Researcher: This site on lysozyme mixes charged side chains, exposed backbone and small hydrophobic patches. A binder has to cover the greasy parts while replacing the water it strips from the polar ones.

The target is: MDPRALALIKEFEGFVPYAYKDAVGVWTIGYGTTAAAGLGIDPGPGMMVTEAEAEGYLLRGLEKFAASITPAVTRPATPAQMGAMLSLAYNIGPGAFLKSSVLRRFNEGDVAGAADAFRMWNKAGGKNLKGLTRRREAERALFLSNGG

The starting minibinder, of 80 residues, is: MSRFEKAVRRFLETARREGFSPSEFEERFLELLDELIDDEDFTDEELKEAIDYARRNAGGYEGELFRFLRRSGYGDYFSR

Modeller: All the structures and outcomes here are computed, not measured. Each step mutates the binder and is compared with the baseline, the best design so far.

Researcher: Take E46->L in helix 3 and R67->Q in helix 4. E46 has no lasting target contact, and R67 only grazes target A23. Which way would binding move?

Modeller: Upward, most likely, so both mutations enter the baseline. L46 still has no steady partner and Q67 still grazes target A23, so the contacts don't explain the gain.

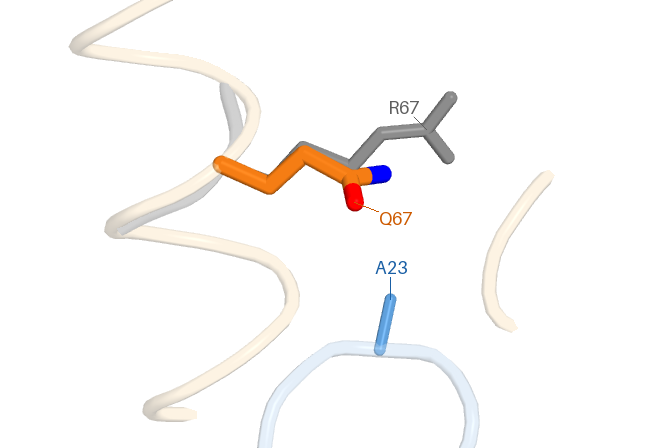
R67->Q beside target A23, with the old side chain gray, the new one orange and the target blue. Dashes in these pictures mark polar contacts in a single prediction; the description keeps to bonds found in a majority of the models.

Researcher: R70, in helix 4, hydrogen-bonds to target Y20 and N91 and to the backbone of target E13, G14 and G30. Does R70->K at least match the baseline?

Modeller: No, it is predicted to fall short, with no reliable placement on the target. Lysine keeps the charge, which suggests that arginine's reach and branched hydrogen-bonding group matter.

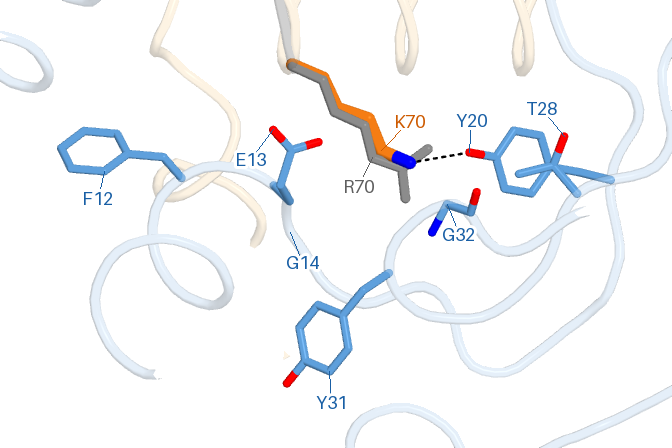
R70->K among target E13, G14, Y20 and Y31.

Researcher: F66 in helix 4 rests against target V16 and Y20, while Y74 in helix 5 hydrogen-bonds to the backbone of target G131. What's the verdict on F66->Y with Y74->F?

Modeller: Unfavorable: weaker predicted binding. Y66 keeps its packing and adds a hydrogen bond to target Y18. F74 lies against target K130 and G131 but loses the backbone bond. That loss may outweigh the gain, though either mutation could be responsible.

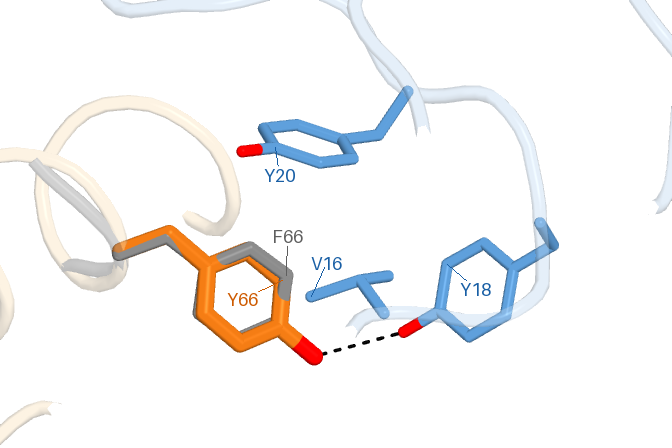
F66->Y with target V16, Y18 and Y20.

Researcher: G75, in helix 5, shares a backbone-to-backbone hydrogen bond with target F12. If the baseline acquires G75->T, where does binding go?

Modeller: Sharply downward, most likely, and no dependable binding mode emerges. Glycine lets backbones approach closely, and a branched side chain probably obstructs that.

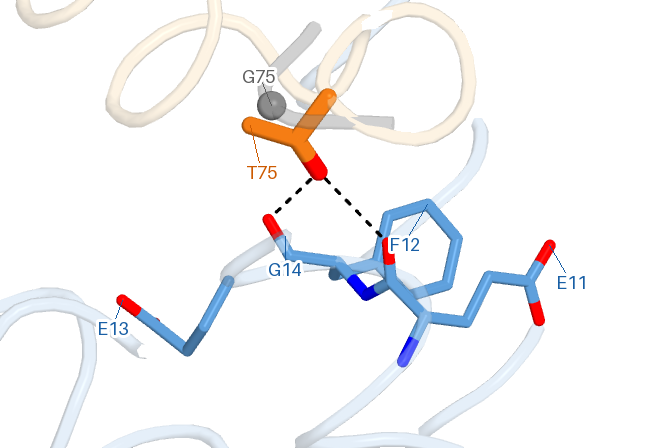
G75->T with target E11, F12, E13 and G14.

Researcher: Consider E62->Y, F66->V and R71->S, all in helix 4. E62 hydrogen-bonds to target Y18, F66 covers target V16 and Y20, and R71 brushes target N91 and L132. Is this at least as good as the baseline?

Modeller: No, its modelled binding is weaker. Y62 keeps the bond and also reaches target Y20, and S71 remains marginal. V66 loses target V16, and binder R70 loses its bond to target N91. Reduced hydrophobic cover may contribute, but no mutation is isolated.

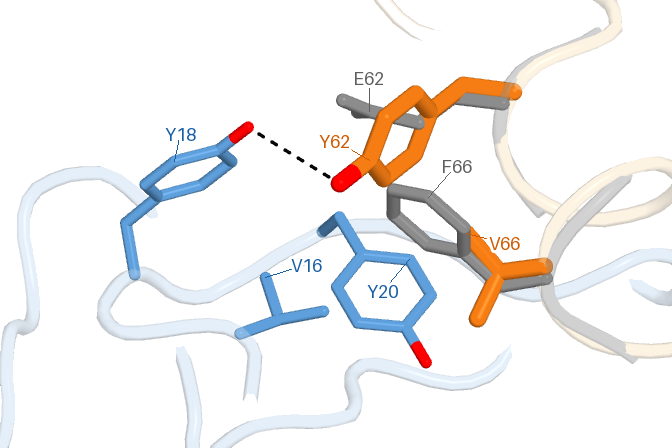
E62->Y and F66->V with target V16, Y18 and Y20.

Researcher: How do you judge R70->E with Y74->S? R70 holds the hydrogen-bond network around target E13, and Y74 both touches and bonds to target G131.

Modeller: Very unfavorable: much weaker predicted binding, with no trustworthy pose. Glutamate cannot donate arginine's hydrogen bonds and may repel target E13, while serine is probably too short to replace tyrosine.

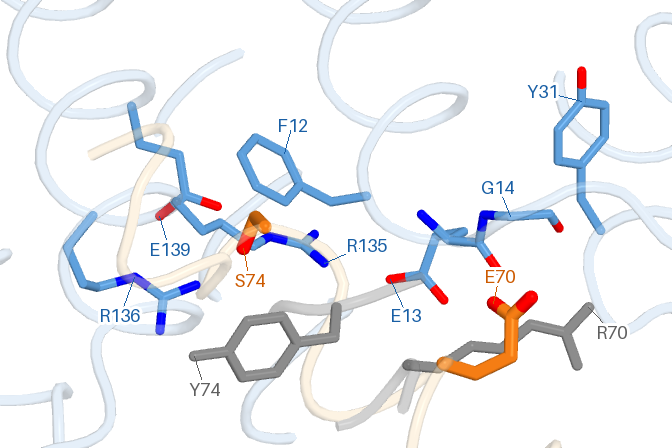
R70->E and Y74->S laid onto the baseline's pose, with target F12, E13, G14, Y31 and R135.

Researcher: Does G75->L, at the glycine bonded to target F12's backbone, clear the bar set by the baseline?

Modeller: No, it is predicted to fall far short, and its placement is uncertain. As with threonine, the likely problem is too much bulk for a narrow gap.

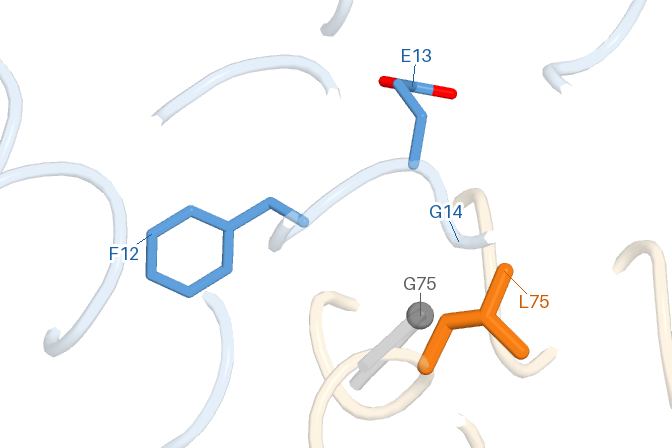
G75->L with target F12, E13 and G14.

Researcher: I37, in helix 2, leans on target K130. In which direction would I37->D move binding?

Modeller: Upward, by the prediction, and it joins the baseline. D37 still touches target K130, as binder F42 now does, and the backbone bond to target N91 passes from binder R70 to R71. A carboxylate plausibly suits the lysine's positive charge, although no salt bridge appears.

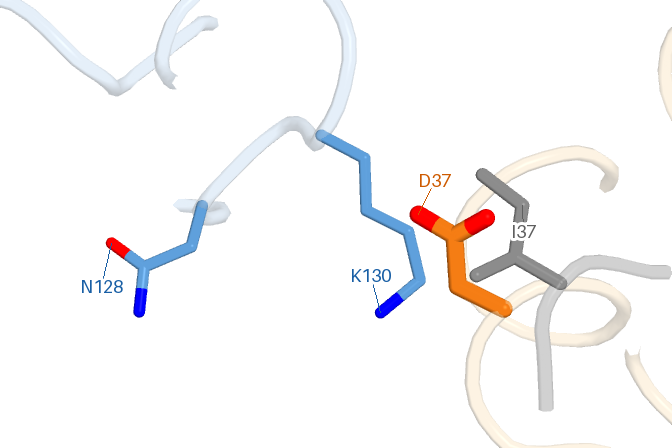
I37->D with target N128 and K130.

Researcher: D76, in helix 5, forms a salt bridge with target R134 and a backbone bond with target E11, whose like charge sits close by. What's the verdict on D76->R?

Modeller: Unfavorable: binding is expected to weaken. R76 keeps the backbone bond, pairs with target E11 and touches target F12, and salt bridges form elsewhere. But its bridge to target R134 goes, as does binder G73's bond to that residue. Those losses may outweigh the new pairings.

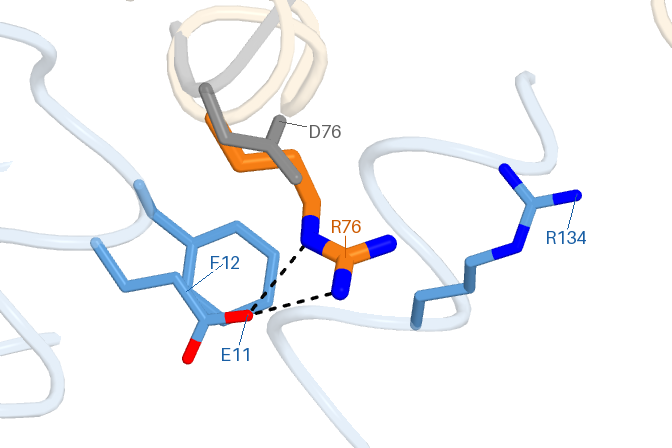
D76->R with target E11, F12 and R134.

Researcher: E64, in helix 4, sits against target A23. Where would E64->G take binding?

Modeller: Downward, most likely. G64 only skims target D22 and A23. It gives up packing, and its flexibility may also loosen the helix.

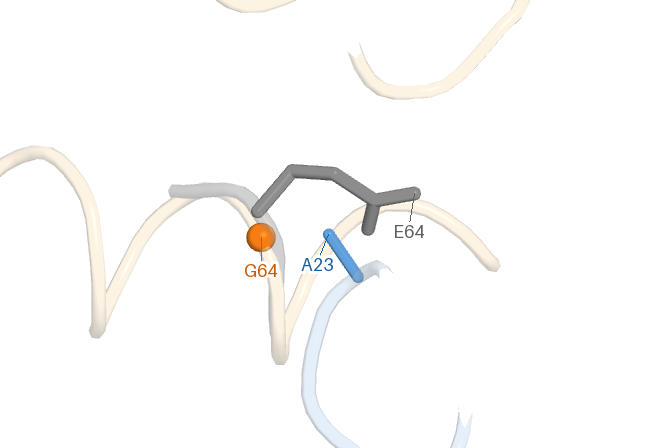
E64->G beside target A23.

Researcher: S72, in helix 4, bonds backbone to backbone with target L132, and G75 now lightly touches target E11 through G14. Does S72->F with G75->A hold up against the baseline?

Modeller: Yes, it roughly matches it in the predictions, so the baseline stays. F72 keeps the bond and adds packing against target A124 and L129, while A75 meets target E13. Other contacts come and go, so gains and costs may cancel.

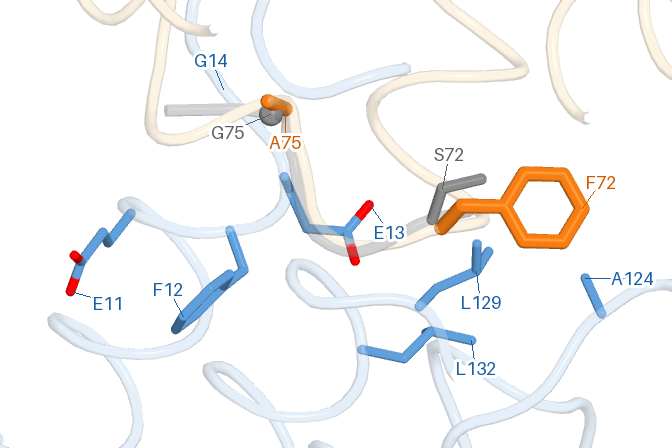
S72->F and G75->A with target E11 through G14, A124, L129 and L132.

Researcher: What's your verdict on L30->A, S72->F and D76->P together? L30, in helix 2, contacts target A124, K127 and L129. S72 bonds to target L132, and D76 engages target E11 and R134.

Modeller: Favorable: stronger predicted binding, and all three are carried forward. A30 largely withdraws, while F72 covers target A124, L129 and L132. P76 rests on target E11 and F12, binder D44 bridges to target R134, and binder D37 bonds to the backbone of target K130. Alanine may make room for the ring, and proline removes a charge conflict, but the credit can't be divided.

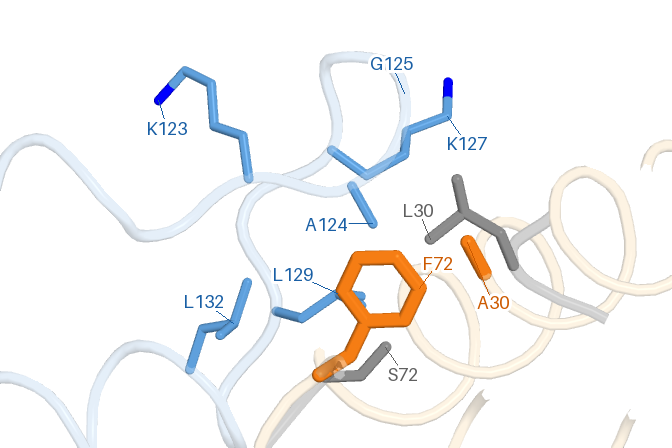
S72->F and L30->A with target A124, K127, L129 and L132.

Researcher: E31, in helix 2, lies against target K127. Which way does binding go with E31->Y?

Modeller: Probably nowhere; the prediction stays flat, and E31 is kept. Y31 touches the same lysine, suggesting that this contact doesn't depend on charge.

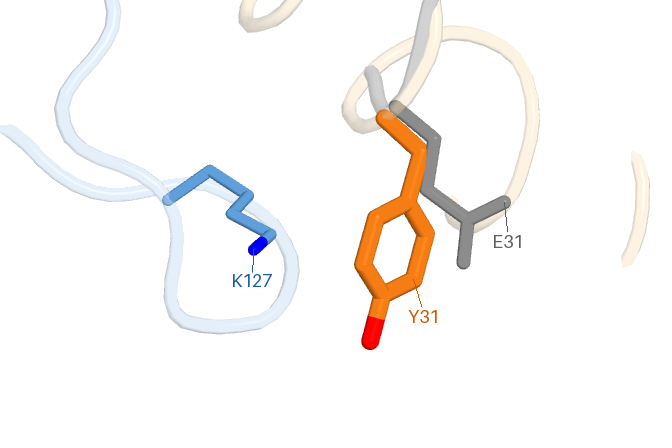
E31->Y beside target K127.

Researcher: D37 now touches target K130 and bonds to its backbone. Would the reversal, D37->I, be at least as good as the baseline?

Modeller: No, its computed binding is far weaker. I37 retains the packing, but its side chain cannot hydrogen-bond. This supports the inference that target K130 favors a polar, acidic neighbor.

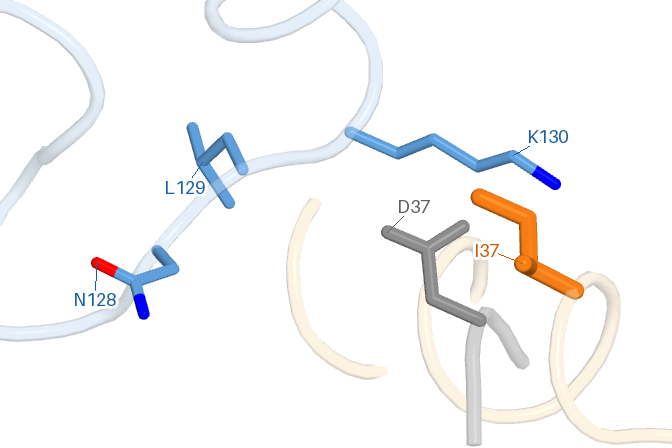
D37->I with target N128, L129 and K130.

Researcher: E64 contacts target A23. Y74 lies on target L129 and G131 and bonds to the backbone of target K130 and G131. How does E64->I with Y74->L fare?

Modeller: Very unfavorably: predicted binding drops steeply, with no credible bound arrangement. Leucine lacks tyrosine's ring and hydroxyl, a plausible cause, though I64 may contribute.

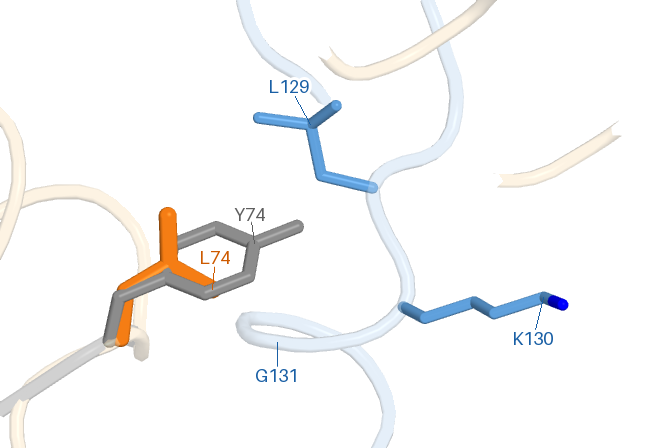
Y74->L with target L129, K130 and G131.

Researcher: Suppose the baseline acquires D34->N, E64->R and R70->M. D34, in helix 2, touches target K127, E64 touches target A23, and R70 bonds to target E13, G14, Y20 and G30. Where does binding move?

Modeller: Downward, most likely. N34 bonds to the backbone of target N128, and R64 still meets target A23. M70 fits against target E13 and V16 without arginine's hydrogen bonds. That may be the main cost, although binder D37 and D44 also lose their earlier bonds.

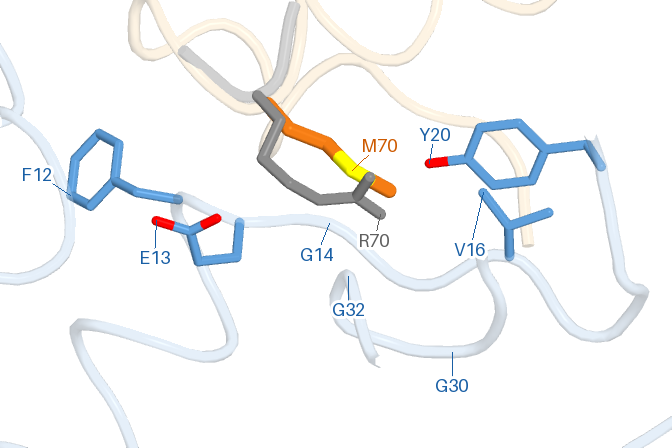
R70->M with target E13, G14, V16, Y20 and G30.

Researcher: E64->A with F66->M changes the residues lying on target A23 and on target V16 and Y20. Does that clear the bar?

Modeller: Yes, it is predicted to match the baseline, without replacing it. A64 grazes target A23, and M66 keeps only target Y20. Alanine favors helices and methionine is large and hydrophobic, which may explain the tolerance.

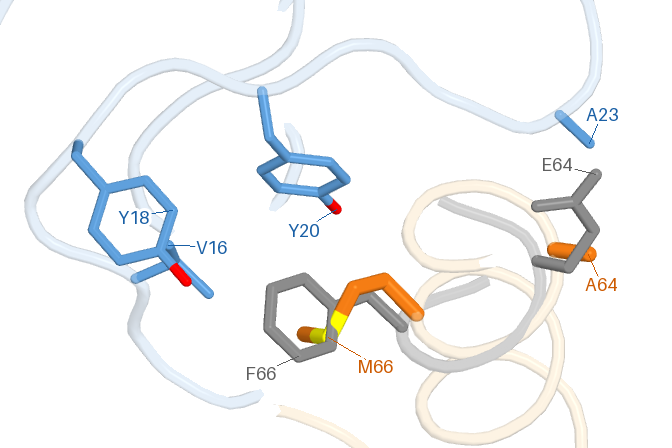
F66->M and E64->A with target V16, Y18, Y20 and A23.

Researcher: What's the verdict on R28->E, F66->Y and G75->A? R28, in helix 2, has no stable target contact, F66 covers target V16 and Y20, and G75 skims target E11, F12 and G14.

Modeller: Strongly unfavorable: far weaker predicted binding, with no pose reliable enough to show why. Y66 appeared in another weaker variant and A75 in a neutral one, so the combination, or the charge reversal at binder position 28, could be responsible.

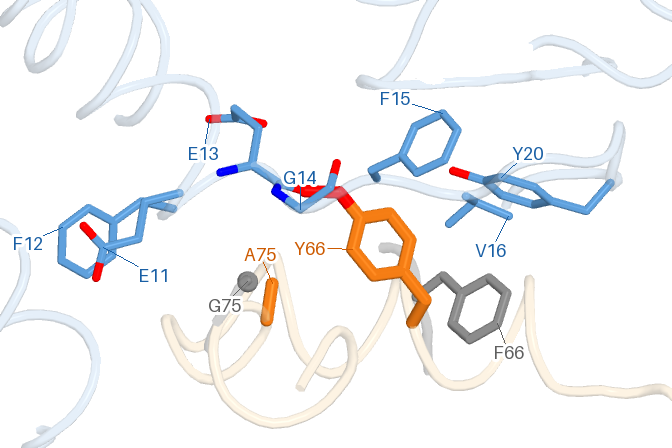
F66->Y and G75->A with target E11 through V16 and Y20.

Researcher: Which design comes out best overall?

Modeller: It carries L30->A, I37->D, E46->L, R67->Q, S72->F and D76->P. It is predicted to bind far better than the start, with a confidently modelled interface.

Its sequence is: MSRFEKAVRRFLETARREGFSPSEFEERFAELLDELDDDEDFTDELLKEAIDYARRNAGGYEGELFQFLRRFGYGPYFSR

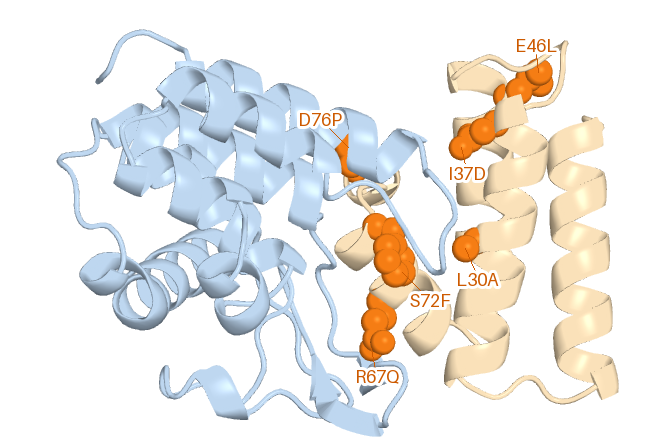
The final complex, with lysozyme pale blue, the binder pale orange and side chains that differ from the start as orange spheres.

Researcher: So what does this target want from a binder?

Modeller: The predictions favor side chains that hydrogen-bond to its exposed backbone: binder R70 to target E13, G14 and G30, binder Y74 to target K130 and G131, and binder D37 to target K130. Around those, they favor a large hydrophobic residue at binder position 66, over target Y20, and binder A30, F72 and P76 as a set, with the ring covering target A124, L129 and L132.

On the binder, they argue against replacing R70, even with lysine, and against isoleucine at 37, glycine at 64 or arginine at 76. Every variant lacking Y74 also fares worse, though always alongside another mutation. Position 75 is best left as glycine: alanine is tolerated in one combination, but threonine and leucine are both predicted to weaken binding greatly.